# Editing an antibody against a sliding clamp domain protein

How does an antibody grip a surface that is greasy in one place and charged right beside it? This site combines a partly hydrophobic helix, a loop with a histidine and exposed backbone, and a strand where an aspartate sits among nonpolar residues. It belongs to a DNA polymerase III beta sliding clamp N-terminal domain-containing protein from Alphaproteobacteria.

Target sequence: MELIVGARRITPSAIHRIAGGVTATLRGDALISLLDATFHGAGTIELSGGDLDRRPMDVAAIEMTGGETIVTLLCGGPAKPLM

Starting antibody Fv: VH: EVQLVESGGGLVQPGGSLRLSCAASGFTLNLHLINWVRQAPGKGLEWVGEIWSIGDLSTTHYAESVKGRFTISRDDSKNSLYLQMNSLKTEDTAVYYCARLNFPPYGIGDPNPYKAPWGQGTTVTVSS VL: DIVMTQTPLSLSVTPGQPASISCKSSQSLVNGTGYTFLNWVLQKPGQSPQRLIYEASNRDSGVPDRFSGSGSGTDFTLKISRVEAEDVGVYYCMQTLDLTTFGQGTKLEIK

Binder residues are marked HC (heavy chain) or LC (light chain), and unmarked residues belong to the target. Numbering is sequential along each chain. All complexes here are computed models, so every outcome is a prediction rather than a measurement. Each variant is compared with the baseline, the best design so far, and only a variant that improves on it is carried forward.

## HC Tyr114 to Ile, LC Gly32 to Phe

Problem: Does this variant weaken or strengthen association with the target?

Solution: It is predicted to do neither. HC Ile114 gives up the tyrosine's contacts with Pro81 and Met83, while LC Phe32 settles against Thr44, Pro56 and Met57. The loss and gain may cancel, or both may matter little.

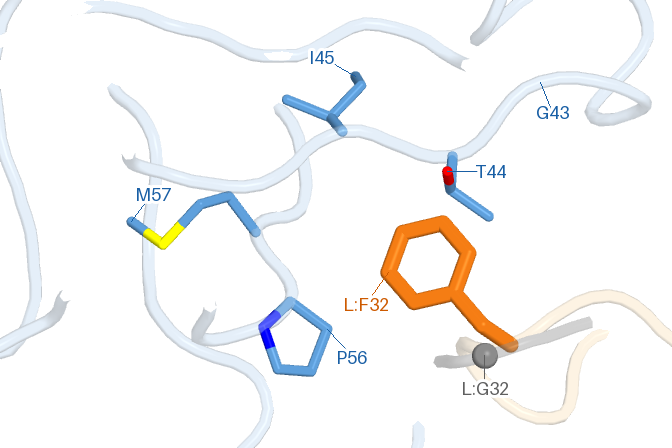
LC Gly32 to Phe, with the old residue gray, the new one orange, and target residues including Thr44, Pro56 and Met57 blue. Each close-up shows one of several predicted models, with close polar atoms joined by dashes; some don't hold up in repeat predictions, and the text doesn't count them.

## LC Gly32 to Ile

Problem: Is LC Gly32 to Ile deleterious to binding?

Solution: No, it is predicted to be neutral. The glycine in CDR-L1 only grazes Thr44 and Pro56, whereas isoleucine rests against Thr44. Elsewhere, HC Leu33 loses His40. Extra bulk here seems to buy little.

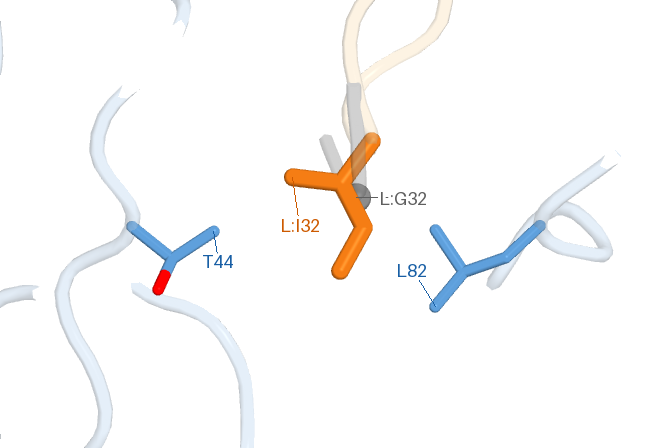
LC Gly32 to Ile, shown with Thr44 and Leu82.

## HC Glu50 to Thr, HC Pro104 to Met

Problem: Is this variant expected to keep, gain or lose binding?

Solution: It is likely to lose binding. In the baseline, HC Glu50 hydrogen-bonds to His40 despite lying near the like-charged Asp36, and HC Pro104 brushes Phe39. The variant cannot be placed reliably, so a lost hydrogen bond is only a possible cause, and either edit could be responsible.

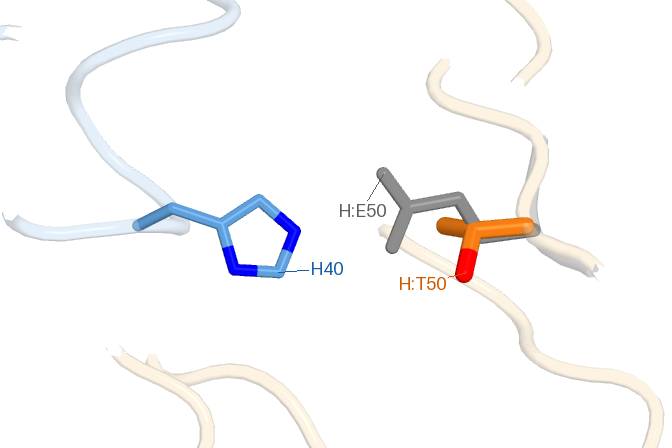
HC Glu50 to Thr near His40, with the variant laid onto the baseline pose.

## HC Leu33 to Trp, LC Thr96 to Leu

Problem: Suppose both edits are introduced. What happens to binding?

Solution: Probably little changes. HC Trp33 keeps the leucine's contacts with Phe39 and His40 and reaches Asp36, but HC Asn102 loses its hydrogen bond to Phe39. LC Leu96 retains the bond to His40, which uses the binder's backbone and so needs no threonine hydroxyl.

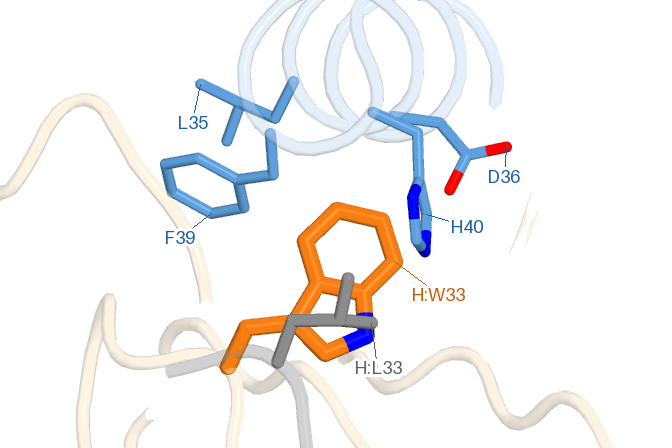
HC Leu33 to Trp, shown with Leu35, Asp36, Phe39 and His40.

## LC Phe37 to Tyr

Problem: With LC Phe37 to Tyr, is the complex more or less stable?

Solution: About equally stable, by prediction. Phenylalanine lies against His40 and Gly41, while tyrosine keeps only Gly41. Its added hydroxyl finds no hydrogen-bond partner on the target.

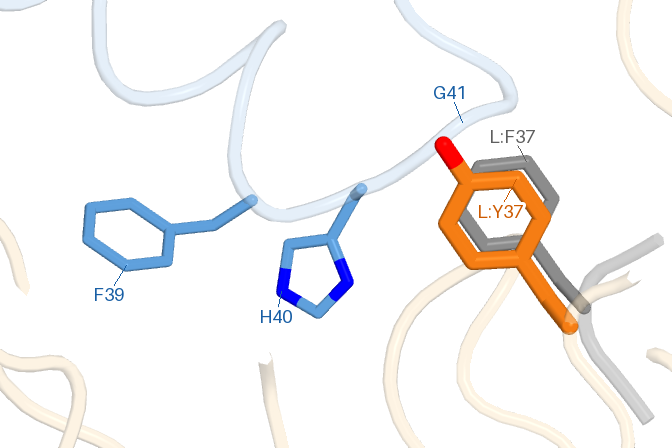
LC Phe37 to Tyr, shown with Phe39, His40 and Gly41.

## HC Glu50 to Asn, LC Tyr35 to Phe

Problem: Does this pair weaken or strengthen the association?

Solution: It is predicted to weaken it, and no dependable bound arrangement emerges. The edits remove the HC Glu50 carboxylate that bonds to His40 and the hydroxyl of LC Tyr35, a residue that rests on Pro78 and bonds to the Ala79 backbone. Either polar loss could matter.

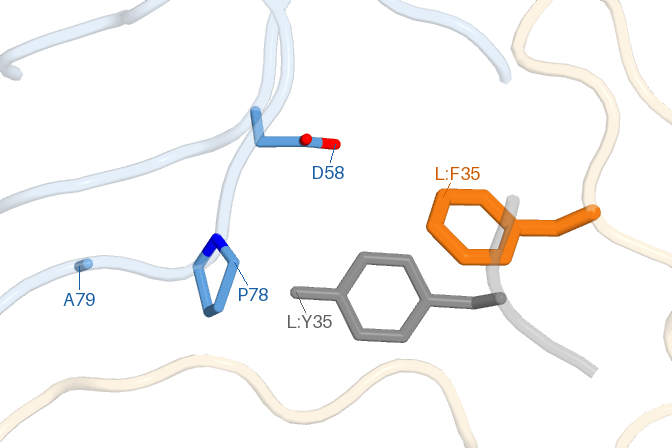
LC Tyr35 to Phe, shown with Asp58, Pro78 and Ala79.

## HC Asn102 to His, LC Ser61 to Asp

Problem: Are these edits deleterious to binding?

Solution: No, they are neutral in the model. HC His102 trades the asparagine's hydrogen bond to the Phe39 backbone for packing against that residue. LC Ser61 only skims Met83, and the aspartate makes no lasting contact, so little seems to be at stake there.

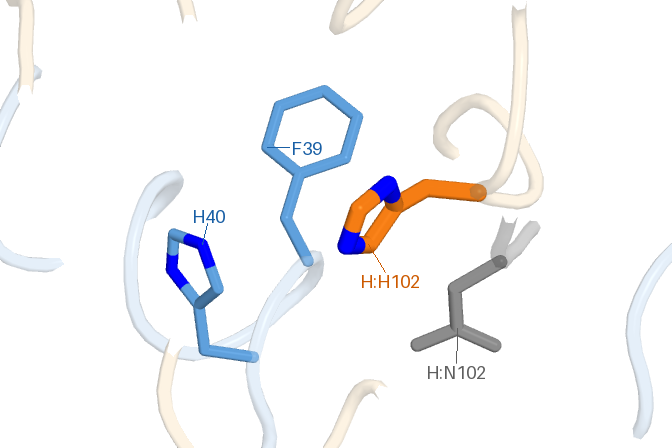
HC Asn102 to His, shown with Phe39 and His40.

## LC Leu99 to His

Problem: Should we expect LC Leu99 to His to keep, gain or lose binding?

Solution: It is likely to keep it. The leucine's backbone hydrogen bond to His40 gives way to a glancing contact, and LC Thr96 loses its bond there too. HC Phe103 picks up Pro81, which may compensate. The starting design is still the baseline.

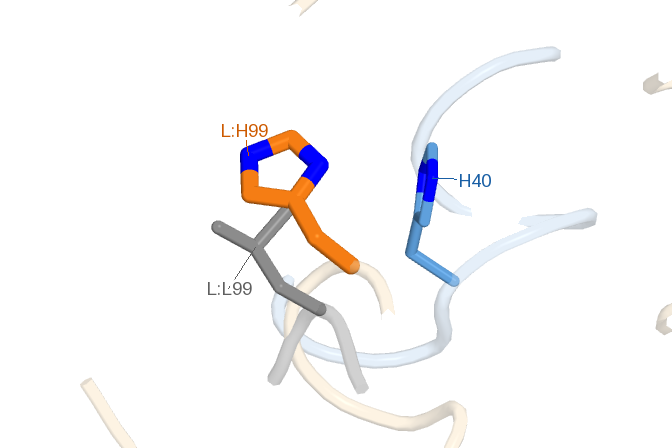
LC Leu99 to His, shown with His40.

## HC Trp52 to Leu, HC Tyr106 to Arg

Problem: Suppose these edits go into CDR-H2 and CDR-H3. What happens to binding?

Solution: It likely improves. On the helix, HC Leu52 keeps the tryptophan's contacts with Leu35 and Phe39 and exchanges Ile32 for Asp36. Where HC Tyr106 lies against Val59 and Ile62, the arginine meets Ala60 and Leu74 and forms a salt bridge with Asp58.

Arginine plausibly suits this strand because its hydrocarbon stem can cover nonpolar residues while its positive tip pairs with the acid. This variant alone cannot divide the credit, and both edits enter the baseline.

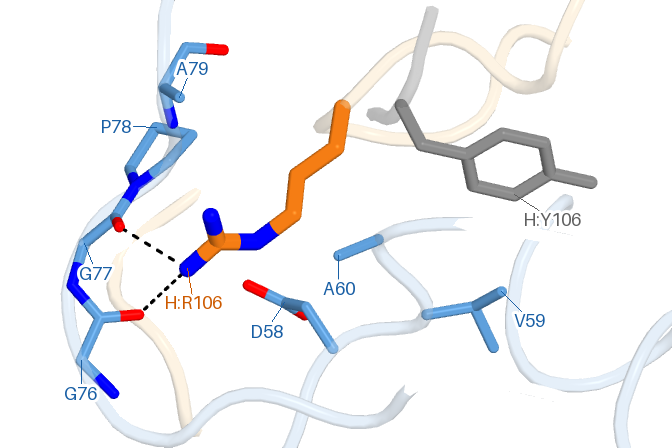
HC Tyr106 to Arg, shown with Asp58, Val59, Ala60 and the loop from Gly76 to Ala79.

## HC Leu57 to Gly, HC Arg106 to Glu

Problem: If both edits go in, is the complex more or less stable?

Solution: Far less stable, by prediction, with no trustworthy placement of the binder. Glycine removes the HC Leu57 side chain that touches Gly28 and may loosen CDR-H2. Glutamate reverses the charge that pairs with Asp58. Repulsion is a reasonable inference, though the two effects cannot be separated.

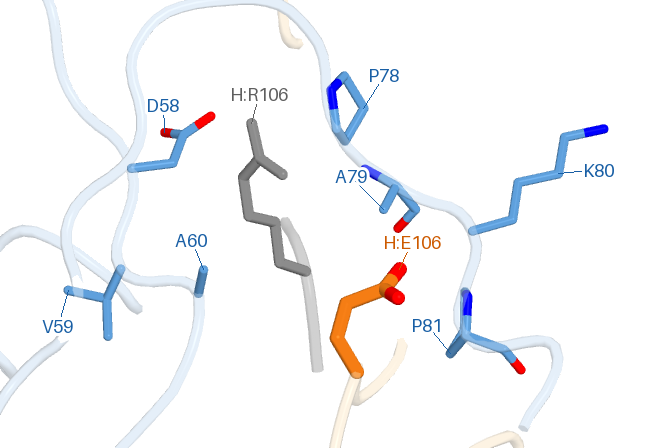
HC Arg106 to Glu, laid onto the baseline pose, with Asp58, Val59, Ala60 and Lys80.

## LC Leu97 to Phe

Problem: Does LC Leu97 to Phe weaken or strengthen the association?

Solution: It is predicted to strengthen it, and the edit joins the baseline. Both versions of this CDR-L3 residue lie against Gly41 and Ala42 and bond backbone to backbone with Ala42. Phenylalanine also restores a backbone bond to Gly41 that the starting design has.

A flat ring may sit well over these small residues and steady the loop pairing. Changes elsewhere could contribute: HC Pro104 gains Thr38 and HC Pro105 gains Asp58, although LC Thr96 loses its bond to His40.

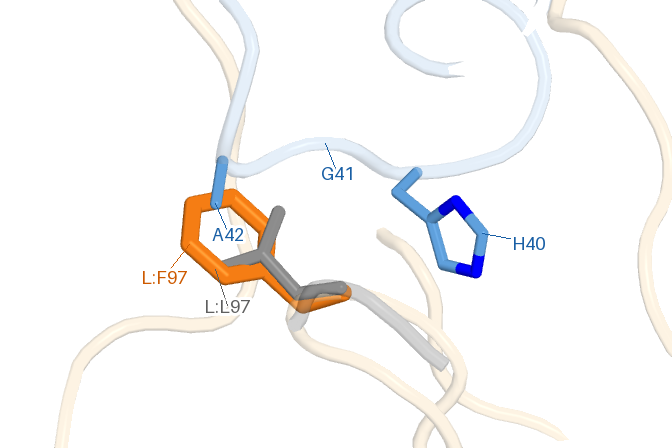
LC Leu97 to Phe, shown with His40, Gly41 and Ala42.

## HC Arg106 to Pro

Problem: Is HC Arg106 to Pro deleterious to binding?

Solution: Yes, it is predicted to be. Proline keeps Ala60 and gains a backbone hydrogen bond with Ile62, but gives up Leu74 and the Asp58 salt bridge. The new bond apparently cannot replace arginine's reach and charge.

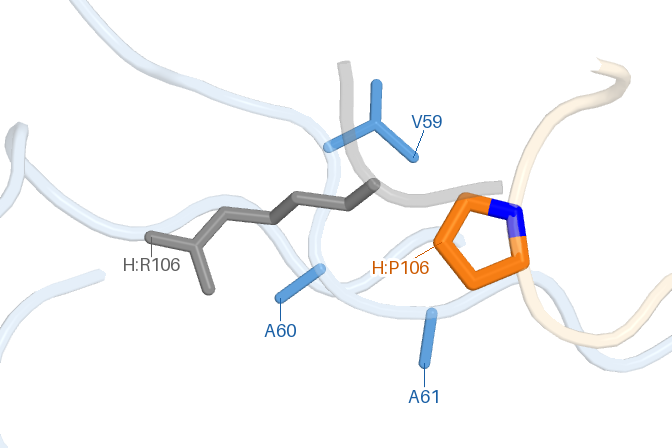
HC Arg106 to Pro near Val59, Ala60 and Ala61, with the baseline laid onto the new pose.

## HC Arg106 to Tyr

Problem: Is HC Arg106 to Tyr expected to keep, gain or lose binding?

Solution: It is likely to lose binding. Tyrosine merely brushes Val59, Ala60 and Ala61, with no salt bridge to Asp58. This reversal isolates one half of the earlier paired edit, showing that the predictions prefer arginine in this baseline. The contribution of HC Leu52 remains unknown.

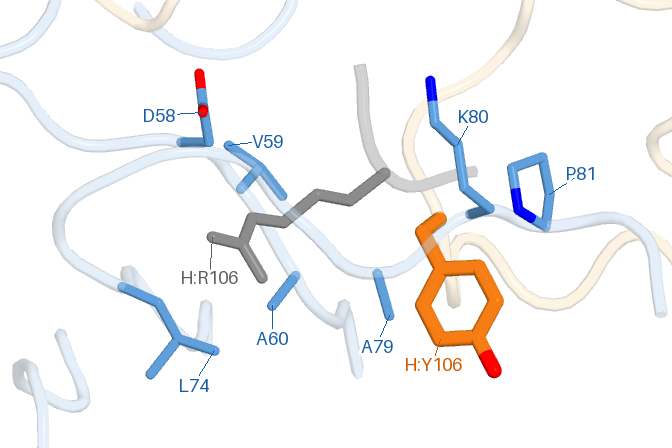
HC Arg106 to Tyr, shown with Asp58, Val59, Ala60 and Leu74.

## HC Ile108 to Pro

Problem: Suppose HC Ile108 to Pro is introduced. What happens to binding?

Solution: It probably weakens. Isoleucine spans a hydrophobic patch from Phe39 on the helix to Val59, Ala61 and Ile62 on the strand, whereas proline holds on to none of it. HC Arg106 also loses its salt bridge, suggesting that proline's constrained backbone disturbs the surrounding CDR-H3 loop.

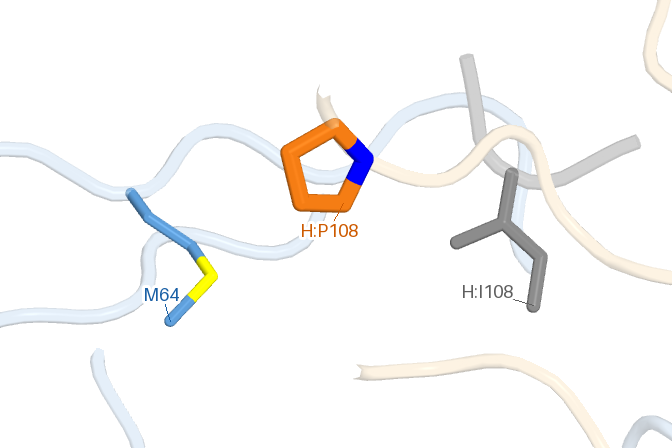
HC Ile108 to Pro, shown with Met64, with the baseline laid onto the new pose.

## HC Gly107 to Phe

Problem: With HC Gly107 to Phe, is the complex more or less stable?

Solution: About equally stable in the model. Phenylalanine reaches Ile62 where glycine has no regular partner, but the binder shifts. HC Leu31 leaves Ile62 and takes over the target's Leu35 and Met64 from HC Ile54, so the packing seems mostly to be redistributed.

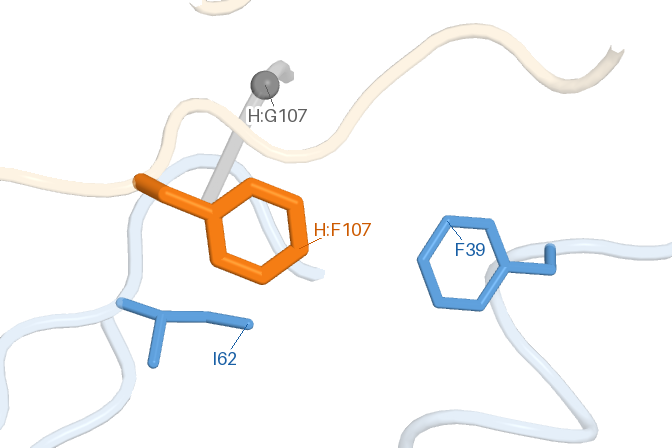
HC Gly107 to Phe near Phe39 and Ile62, with the baseline laid onto the new pose.

## LC Gly34 to Trp

Problem: Does LC Gly34 to Trp weaken or strengthen the association?

Solution: It is predicted to weaken it. Glycine makes no lasting contact, while tryptophan covers Gly77 through Lys80 and hydrogen-bonds to the Pro78 backbone. Those gains do not explain the result. CDR-L1 may need glycine's flexibility, or the cost may lie in HC contacts that rearrange around Thr38, Ile62 and Met64.

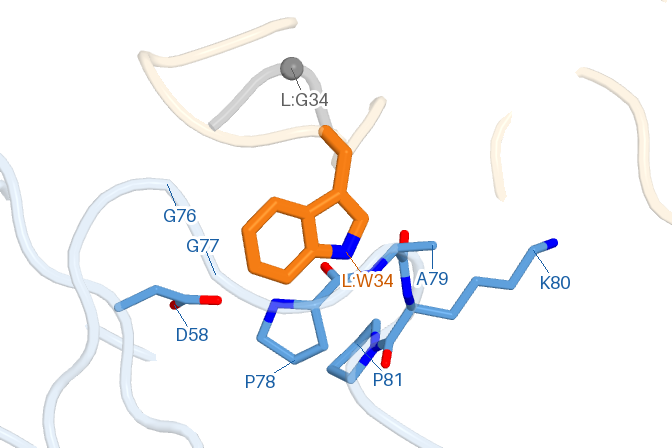
LC Gly34 to Trp near Asp58 and Gly76 through Pro81, with the baseline laid onto the new pose.

## LC Phe97 to Trp

Problem: Is LC Phe97 to Trp deleterious to binding?

Solution: No, it is expected to be neutral. Tryptophan preserves the packing and backbone bonds with Gly41 and Ala42, although HC Pro104 loses Thr38. Either aromatic ring seems to serve, and phenylalanine stays.

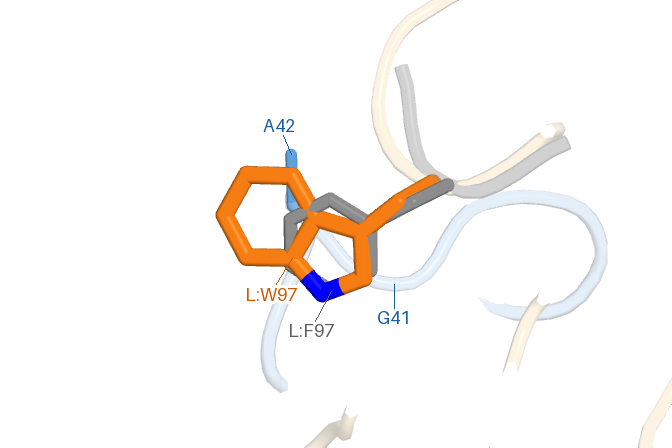
LC Phe97 to Trp, shown with Gly41 and Ala42.

## The resulting design

The best design of the series carries HC Trp52 to Leu, HC Tyr106 to Arg and LC Leu97 to Phe. Its predicted binding is far better than that of the start, and its interface is modelled with moderate confidence.

Final sequence: VH: EVQLVESGGGLVQPGGSLRLSCAASGFTLNLHLINWVRQAPGKGLEWVGEILSIGDLSTTHYAESVKGRFTISRDDSKNSLYLQMNSLKTEDTAVYYCARLNFPPRGIGDPNPYKAPWGQGTTVTVSS VL: DIVMTQTPLSLSVTPGQPASISCKSSQSLVNGTGYTFLNWVLQKPGQSPQRLIYEASNRDSGVPDRFSGSGSGTDFTLKISRVEAEDVGVYYCMQTFDLTTFGQGTKLEIK

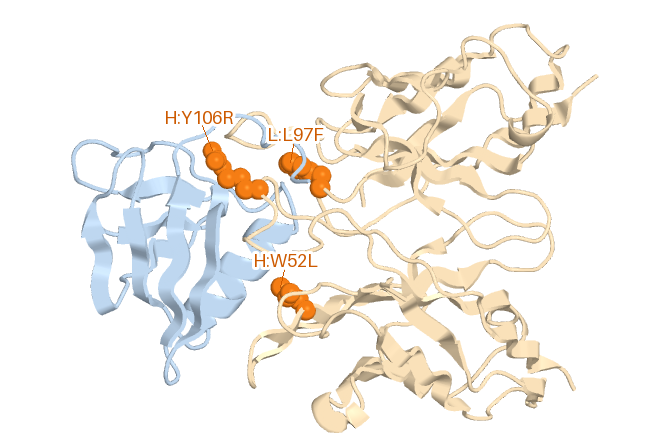
The whole final complex, with the target pale blue, the binder pale orange and the side chains that differ from the start as orange spheres.

## What this target wants from a binder

The predictions favor a long, positive side chain at HC position 106 to pair with Asp58, a branched hydrophobic one at HC position 108 between Phe39 and the strand, and an aromatic ring at LC position 97 over Gly41 and Ala42. The favored design also covers the helix with nonpolar HC Leu52 and HC Ile54, though neither is tested alone. Keeping HC Glu50, HC Leu57, HC Pro104 and LC Tyr35 looks prudent, on the weaker evidence of paired edits.

The predictions disfavor proline at HC positions 106 and 108, tyrosine and probably an acid at HC position 106, and tryptophan in place of LC Gly34. Added bulk at LC position 32 or HC position 107 makes new contacts without a predicted gain, so touching more of this target is not enough by itself.